# Designing a minibinder against a DUF1292 protein

The target is a DUF1292 domain-containing protein from Bacillaceae.

Target sequence: MNIKETDLLREKYGSEITLYDEEDQEHLFHLLMELEFDGKHYAYFQSPDAEEGEIEVLKVEQLADGELELRYIDDNEWEDASEIFDIWTNKYD

Starting binder sequence: SELDALSPRDRRKYLFAARMFYWFGLPIIESARAAGATVTLVVRPRRERDEEDEDEDGERLVFIGDLIIERDGERRIIRLRARFHR

Backbone model:
Amino acid sequence: MNIKETDLLREKYGSEITLYDEEDQEHLFHLLMELEFDGKHYAYFQSPDAEEGEIEVLKVEQLADGELELRYIDDNEWEDASEIFDIWTNKYD
Amino acid sequence: SELDALSPRDRRKYLFAARMFYWFGLPIIESARAAGATVTLVVRPRRERDEEDEDEDGERLVFIGDLIIERDGERRIIRLRARFHR
């Protein structure tokens, strides 16, 4: 299994990414880590919207114009994201 | 008992959340320990209402991670959350 850390989002947008919600409210997300395996790219964020921060896992997809889109992962994708994270982080034990 | 009530799938989500809290919390944990504090991570499930969810079960599973930092009889809690979206 060839899991690698990538910095595709970090290089394009930096470690702190500003997103706007439907009400044009600005939200700052802190990018913690990006992992890639088998064409799947997951990004791990700490969101400041919760008073003490919330860790979110989003999927990174490349649009036809070369821009990157973040979307929520569904329940089936949680098992993939968890397995990839476990394998990657256990390499440093 | 709350952990005993989790389905096998939700228990895997619990473990995932706990590992993320630990891994991303390591800088805080290591800094606090270097300063002479003890650090404990406590992770538990919590059901919260999701008023945006039309399915009307009305609840979604959230995991709460408390980093409890104790030094010289004083105690500070840093709370982390993990919510799984659909």

All structures and outcomes here come from computer prediction, with nothing measured in the laboratory.

## Round 1: F84L

Q: Binder F84, in strand 3, has no known partners because the starting design has no reliable docking position. Is F84L harmful or helpful?

A: Harmful, the prediction suggests. Leucine replaces a ring with a smaller branched group, but the placement remains uncertain, so contacts cannot explain the loss.

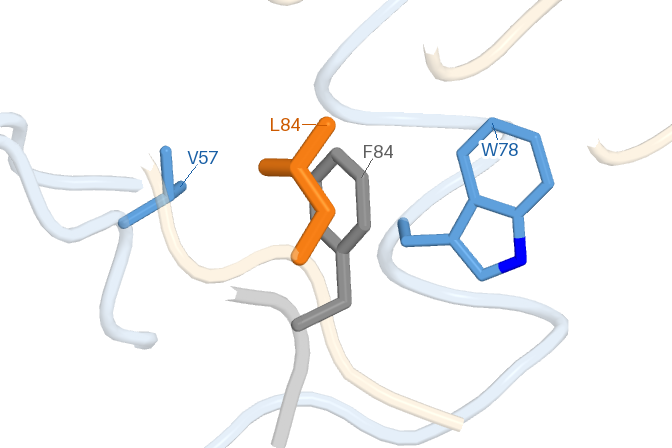
F84L with target V57 and W78, showing the old side chain in gray, the new one in orange and target residues in blue. In every panel, a dashed line is a polar contact in that particular model; a bond that most other predictions lack is treated as absent in the text.

## Round 2: W23F

Q: Binder W23 sits in helix 1, with no established contacts. Assume W23F is introduced. Is binding predicted to drop?

A: No, it is predicted to stay level. The side chain remains aromatic and the docking remains unresolved. The change is not kept.

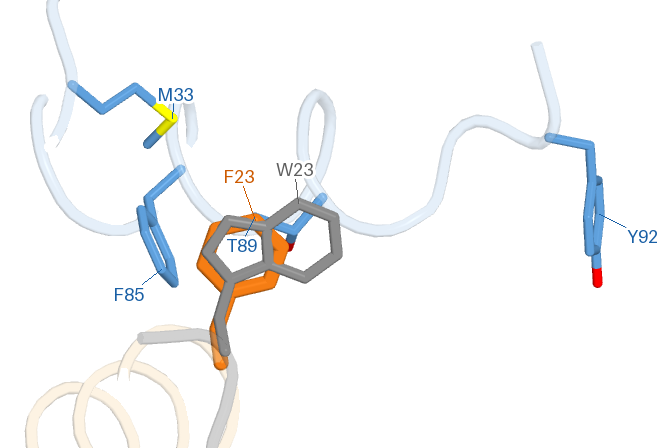
W23F with target M33, F85, T89 and Y92.

## Round 3: M20F

Q: The partners of binder M20, in helix 1, are also unknown. Does M20F favor binding or disfavor it?

A: It disfavors predicted binding. A rigid ring may be harder to accommodate than flexible methionine, though there is no dependable structure to check.

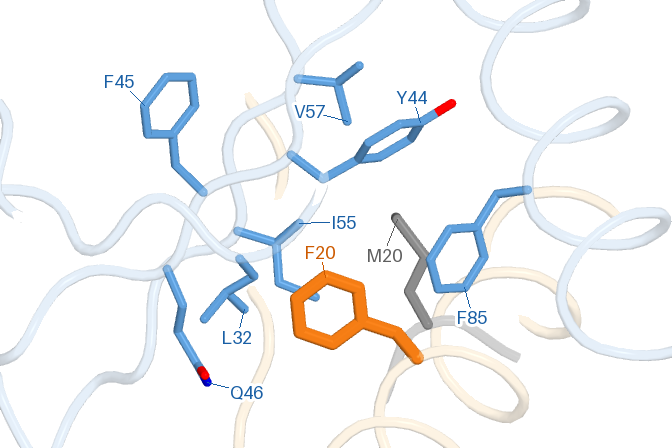
M20F with target Y44, I55, V57 and F85.

## Round 4: F84W

Q: Is F84W, which enlarges the ring at this still unplaced strand 3 position, harmful or helpful?

A: Harmful, by the prediction, and the binder still does not settle. Both a smaller and a larger replacement fare worse than phenylalanine, hinting that its size suits the position.

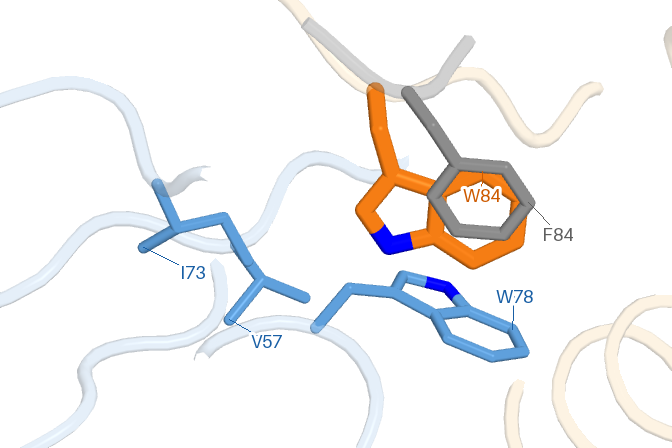
F84W with target V57, I73 and W78.

## Round 5: R83Y

Q: Binder R83, in strand 3, has no assigned partner. With R83Y, is binding predicted to drop?

A: No, it is expected to hold steady. Trading a positive charge for an aromatic ring reveals no trustworthy contacts, and arginine stays.

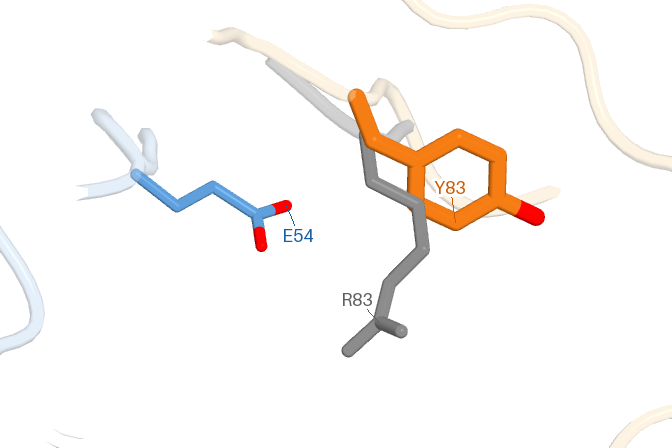
R83Y with target E54.

## Round 6: F16M

Q: Binder F16 lies in helix 1, its contacts undetermined. Does F16M favor binding or disfavor it?

A: It disfavors binding in the prediction. Methionine is hydrophobic but lacks the flat ring; whether that is the cause is unclear while the complex remains uncertain.

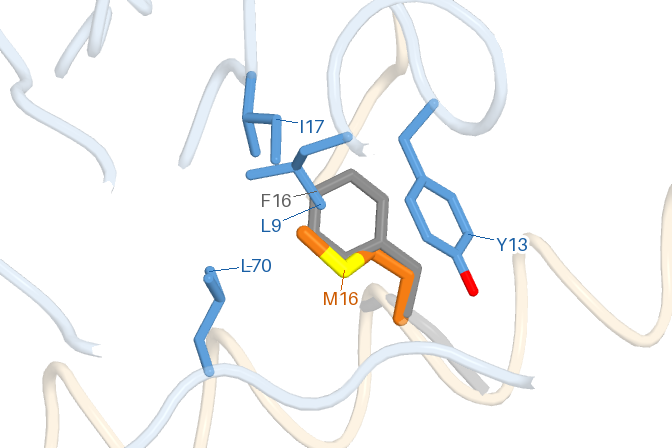
F16M with target L9, Y13, I17 and L70, the old binder overlaid on the new pose.

## Round 7: R9M, R12Y and F84L

Q: Binder R9 and R12 in helix 1 and F84 in strand 3 all lack defined partners. Is combining R9M, R12Y and F84L harmful or helpful?

A: Harmful, as computed, with no credible docking. Losing positive charge may be costly against this acidic target, but F84L is unfavorable alone, so the arginine changes cannot be judged.

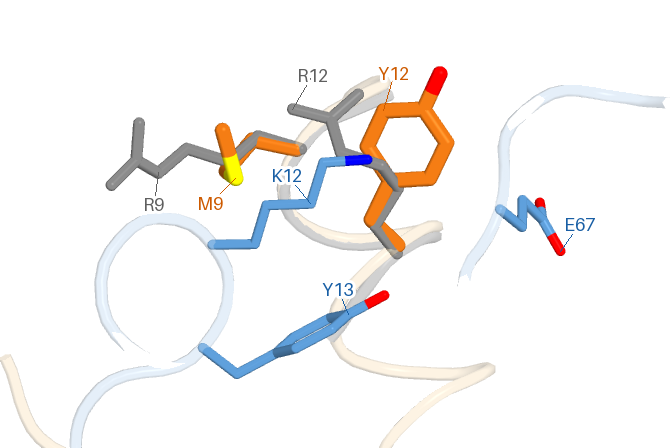
R9M and R12Y with target K12, Y13 and E67, the old binder overlaid on the new pose.

## Round 8: F24Y

Q: Binder F24, in helix 1, has no firm contacts. Suppose F24Y adds a hydroxyl to its ring. Is binding predicted to drop?

A: Yes, it is predicted to fall. Burying an unpaired hydroxyl can be costly, but the placement is too doubtful to show whether that happens.

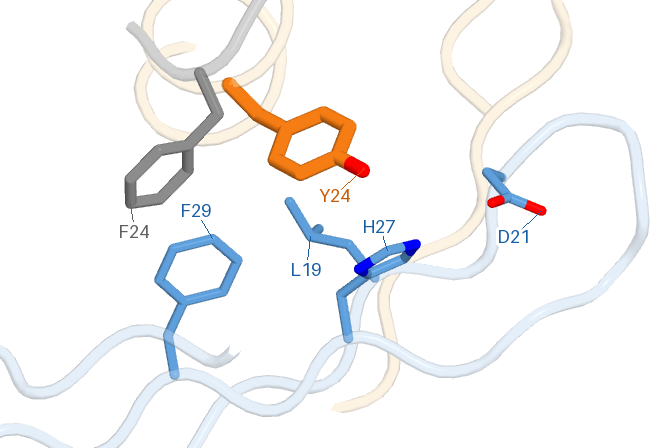
F24Y with target L19, D21, H27 and F29, the old binder overlaid on the new pose.

## Round 9: R81I

Q: What binder R81 touches from strand 3 is unresolved. Does R81I favor binding or disfavor it?

A: Neither, the prediction suggests. Isoleucine generally suits strands, yet no clear interface emerges. The starting sequence remains the working design.

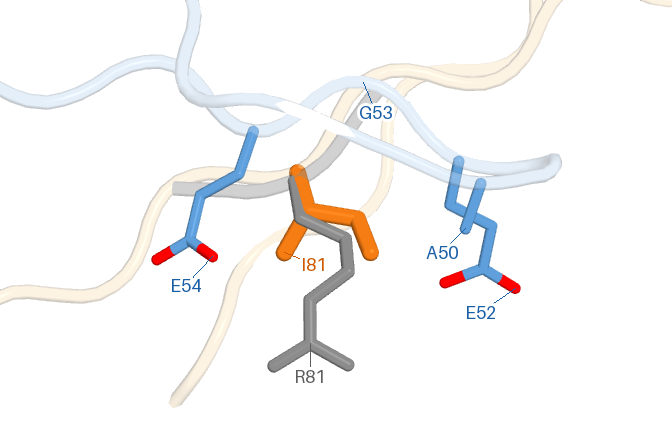
R81I with target A50, E52, G53 and E54.

## Round 10: L80K

Q: Binder L80, also in strand 3, has no known contacts. Is L80K harmful or helpful?

A: Helpful, with a large predicted gain, and this becomes the working design. The binder now docks in a defined way. K80 rests against target Q46 and G53 and hydrogen-bonds to the backbone of target D49.

Lysine probably suits this spot because its carbon chain can pack while its charged tip reaches a backbone oxygen in an acidic loop. Leucine cannot form that side-chain bond.

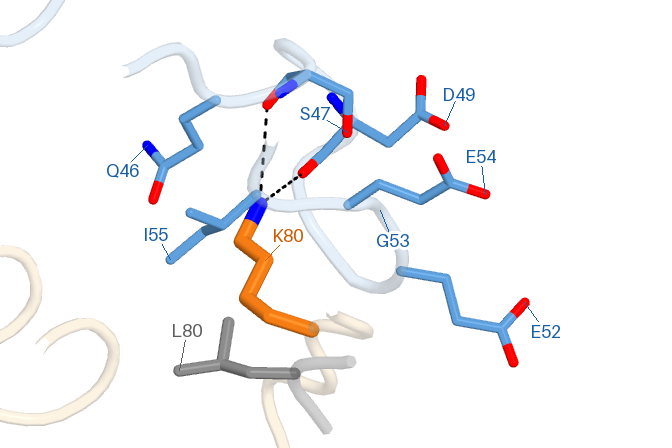
L80K with target Q46, D49, G53 and I55.

## Round 11: M20L, W23R and R81N

Q: In the working design, binder M20 packs against target Y44, I55, V57 and F85, and binder W23 against target F85, T89 and Y92. Binder R81 pairs its backbone with target G53 and I55 and forms a salt bridge to target E54. With M20L, W23R and R81N together, is binding predicted to drop?

A: Yes, it is predicted to drop steeply, and the defined docking disappears. R23 would bring charge to a largely hydrophobic patch, and N81 cannot keep the salt bridge. Either could matter, but no change is isolated here.

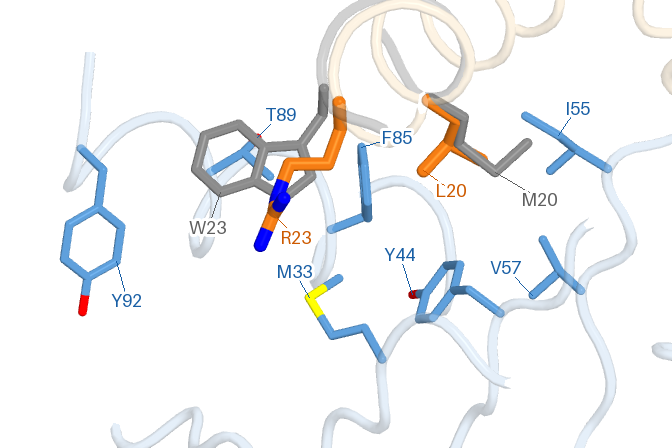
M20L and W23R with target Y44, I55, F85 and Y92, the variant overlaid on the earlier pose.

## Round 12: F24W

Q: Binder F24 nestles among target L32, M33, Y44 and F85. Does F24W favor binding or disfavor it?

A: It strongly disfavors predicted binding, leaving no reliable placement. Tyrosine also fares worse here in round 8, so the site may be a snug hydrophobic pocket with little room for extra bulk or polarity.

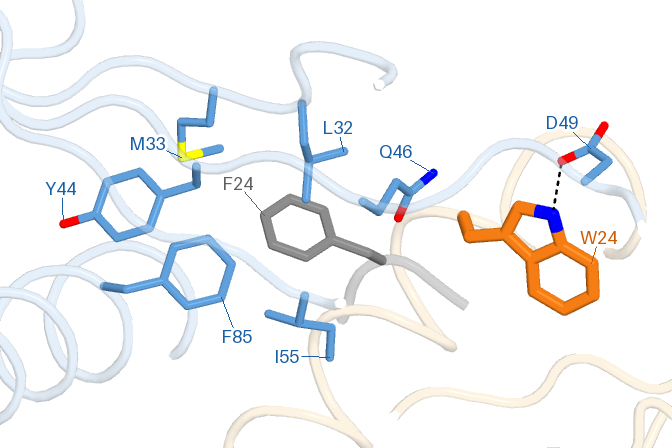
F24W with target L32, M33, Y44 and F85.

## Round 13: F16V

Q: Binder F16 lies against target Y44, A81, S82 and F85. Is F16V harmful or helpful?

A: Very harmful, according to the prediction, and the binder loses its settled position. Valine is short and less comfortable in helices. Since the longer methionine also fares worse in round 6, the broad aromatic face is probably what counts.

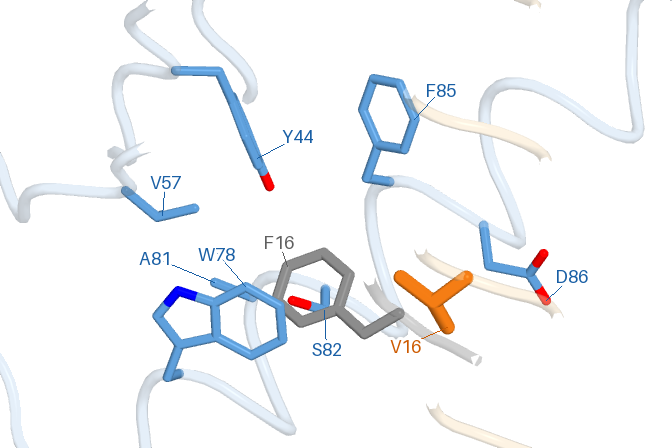
F16V with target Y44, A81, S82 and F85.

## Round 14: W23Y

Q: Binder W23 covers target F85, T89 and Y92. Assume W23Y is introduced. Is binding predicted to drop?

A: No, it is predicted to stay about level, and W23 is retained. Y23 keeps target F85 and T89 while exchanging Y92 for M33. Together with round 2, this suggests the position accepts different aromatic rings.

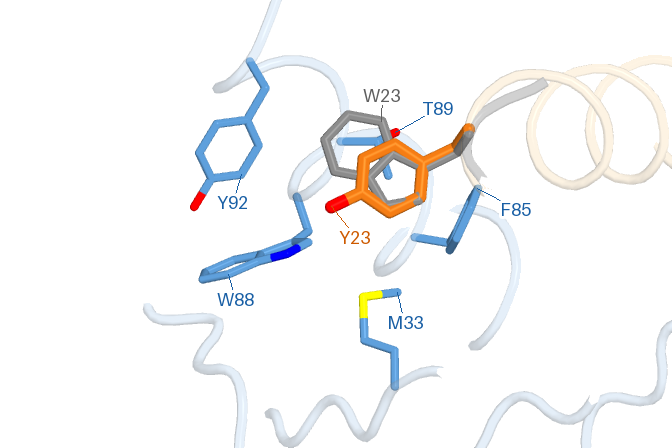
W23Y with target M33, F85, T89 and Y92.

## Round 15: R12K, K13E and R79Y

Q: Binder R12 and K13 both lean on target W78 and form salt bridges to target E79 and D75, respectively. Binder R79 pairs its backbone with target E51 and G53. Does combining R12K, K13E and R79Y favor binding or disfavor it?

A: It disfavors modelled binding. The binder docks differently, and none of the new residues keeps a consistent hold on the target. Repulsion between binder E13 and target D75 is a plausible cause, though the changes cannot be separated.

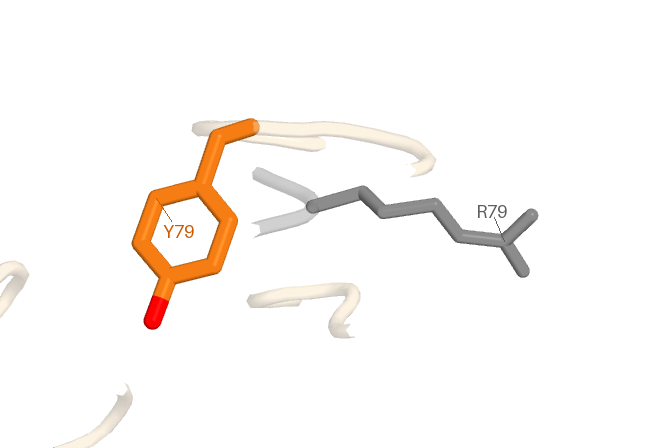
R79Y with the old binder overlaid on the new pose and no target residue near enough to draw.

## Round 16: K13R, M20L and W23F

Q: Binder K13 meets target D75 and W78. Binder M20 touches target Y44, I55, V57 and F85, while binder W23 touches target F85, T89 and Y92. Is the combination of K13R, M20L and W23F harmful or helpful?

A: Helpful, the prediction says, and all three enter the working design. R13 keeps lysine's contacts and adds a hydrogen bond to the backbone of target D75. L20 keeps methionine's partners, and F23 trades target Y92 for M33. Elsewhere, binder R12 gains packing against target E79, while binder R19 loses a hydrogen bond to target N90.

Arginine's extra hydrogen-bond donors may help, but the credit belongs to the set. M20L also appears in round 11, so that loss more likely stems from its companions.

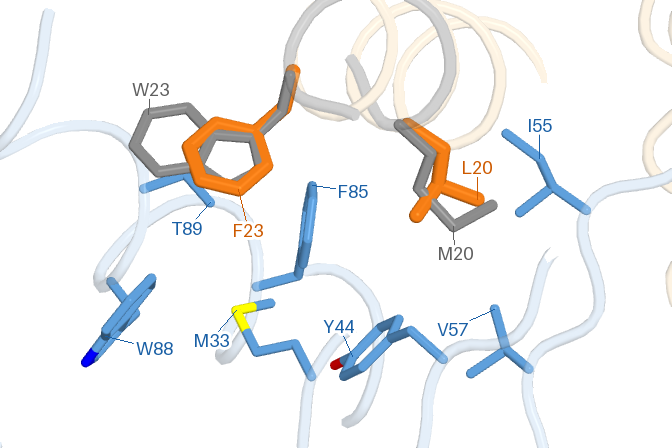
M20L and W23F with target M33, Y44, I55, V57, F85 and T89.

## Round 17: A82L

Q: Binder A82, in strand 3, only grazes target I55. If A82L is introduced, is binding predicted to drop?

A: No, it is predicted to rise, and the change is carried forward. L82 just brushes target I55 and V57, which explains little by itself. The larger side chain may instead adjust how the binder sits: binder R19, K80 and H85 gain packing against target D86, I55 and E56, respectively. Meanwhile, binder R13 loses its bond to the target D75 backbone, and binder F16 and L20 lose touch with target A81 and Y44, respectively.

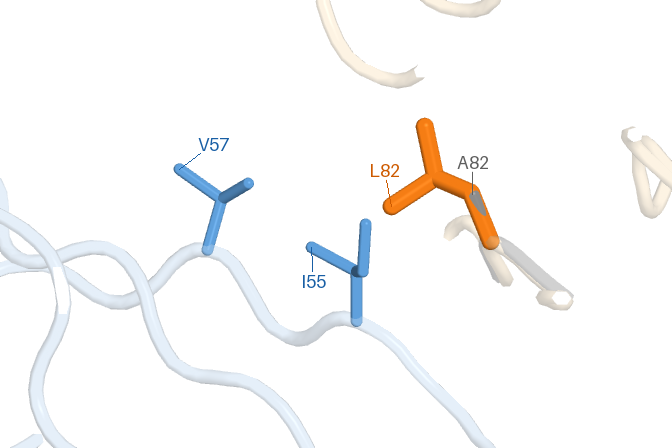
A82L with target I55 and V57.

## Round 18: L20H

Q: Binder L20 now packs against target I55 and F85. Does L20H favor binding or disfavor it?

A: It heavily disfavors predicted binding, and the docking becomes uncertain. Histidine's polar ring probably suits these greasy neighbors poorly. Phenylalanine's result in round 3 suggests that ring shape may be a problem too.

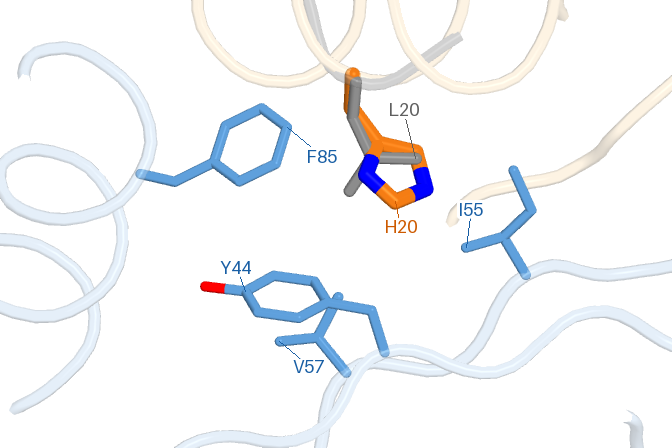
L20H with target Y44, I55, V57 and F85, the variant overlaid on the earlier pose.

## What the target wants

The best design comes from round 17 and carries K13R, M20L, W23F, L80K and A82L. Its predicted binding is far better than the start's, with a confidently modelled interface.

Final binder sequence: SELDALSPRDRRRYLFAARLFYFFGLPIIESARAAGATVTLVVRPRRERDEEDEDEDGERLVFIGDLIIERDGERRIIRKRLRFHR

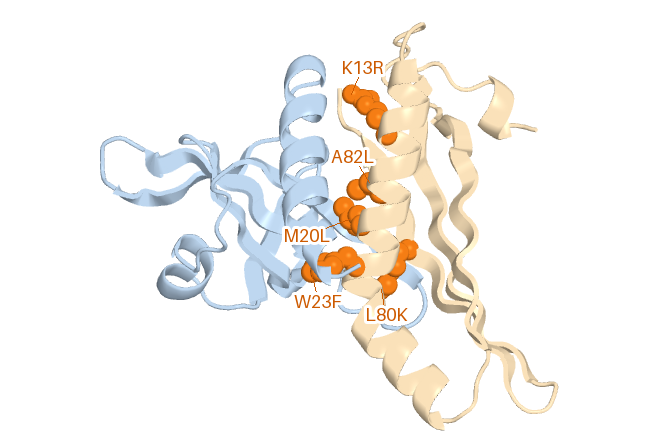
The final complex, with the target in pale blue, the binder in pale orange and changed side chains as orange spheres.

The predictions favor a hydrophobic face on binder helix 1, gathered around target F85: phenylalanine at 16 and 24, leucine or methionine at 20, and an aromatic ring at 23. Positive residues border it, with binder R9 and R13 meeting target D75, binder R12 meeting target E79, and binder R19 meeting target D86 and D93.

Along strand 3, they favor backbone pairing of binder R79 and R81 with target E51, G53 and I55. Lysine at binder 80, reaching the target D49 backbone, gives the largest predicted gain. Leucine is preferred to alanine at 82, and phenylalanine at 84 rests on target W78.

The predictions argue against losing the ring at binder 16, placing a ring at 20, enlarging 24 or resizing 84. Removing or reversing positive charges that face the target's acidic residues also looks unfavorable, although that evidence comes only from combined changes.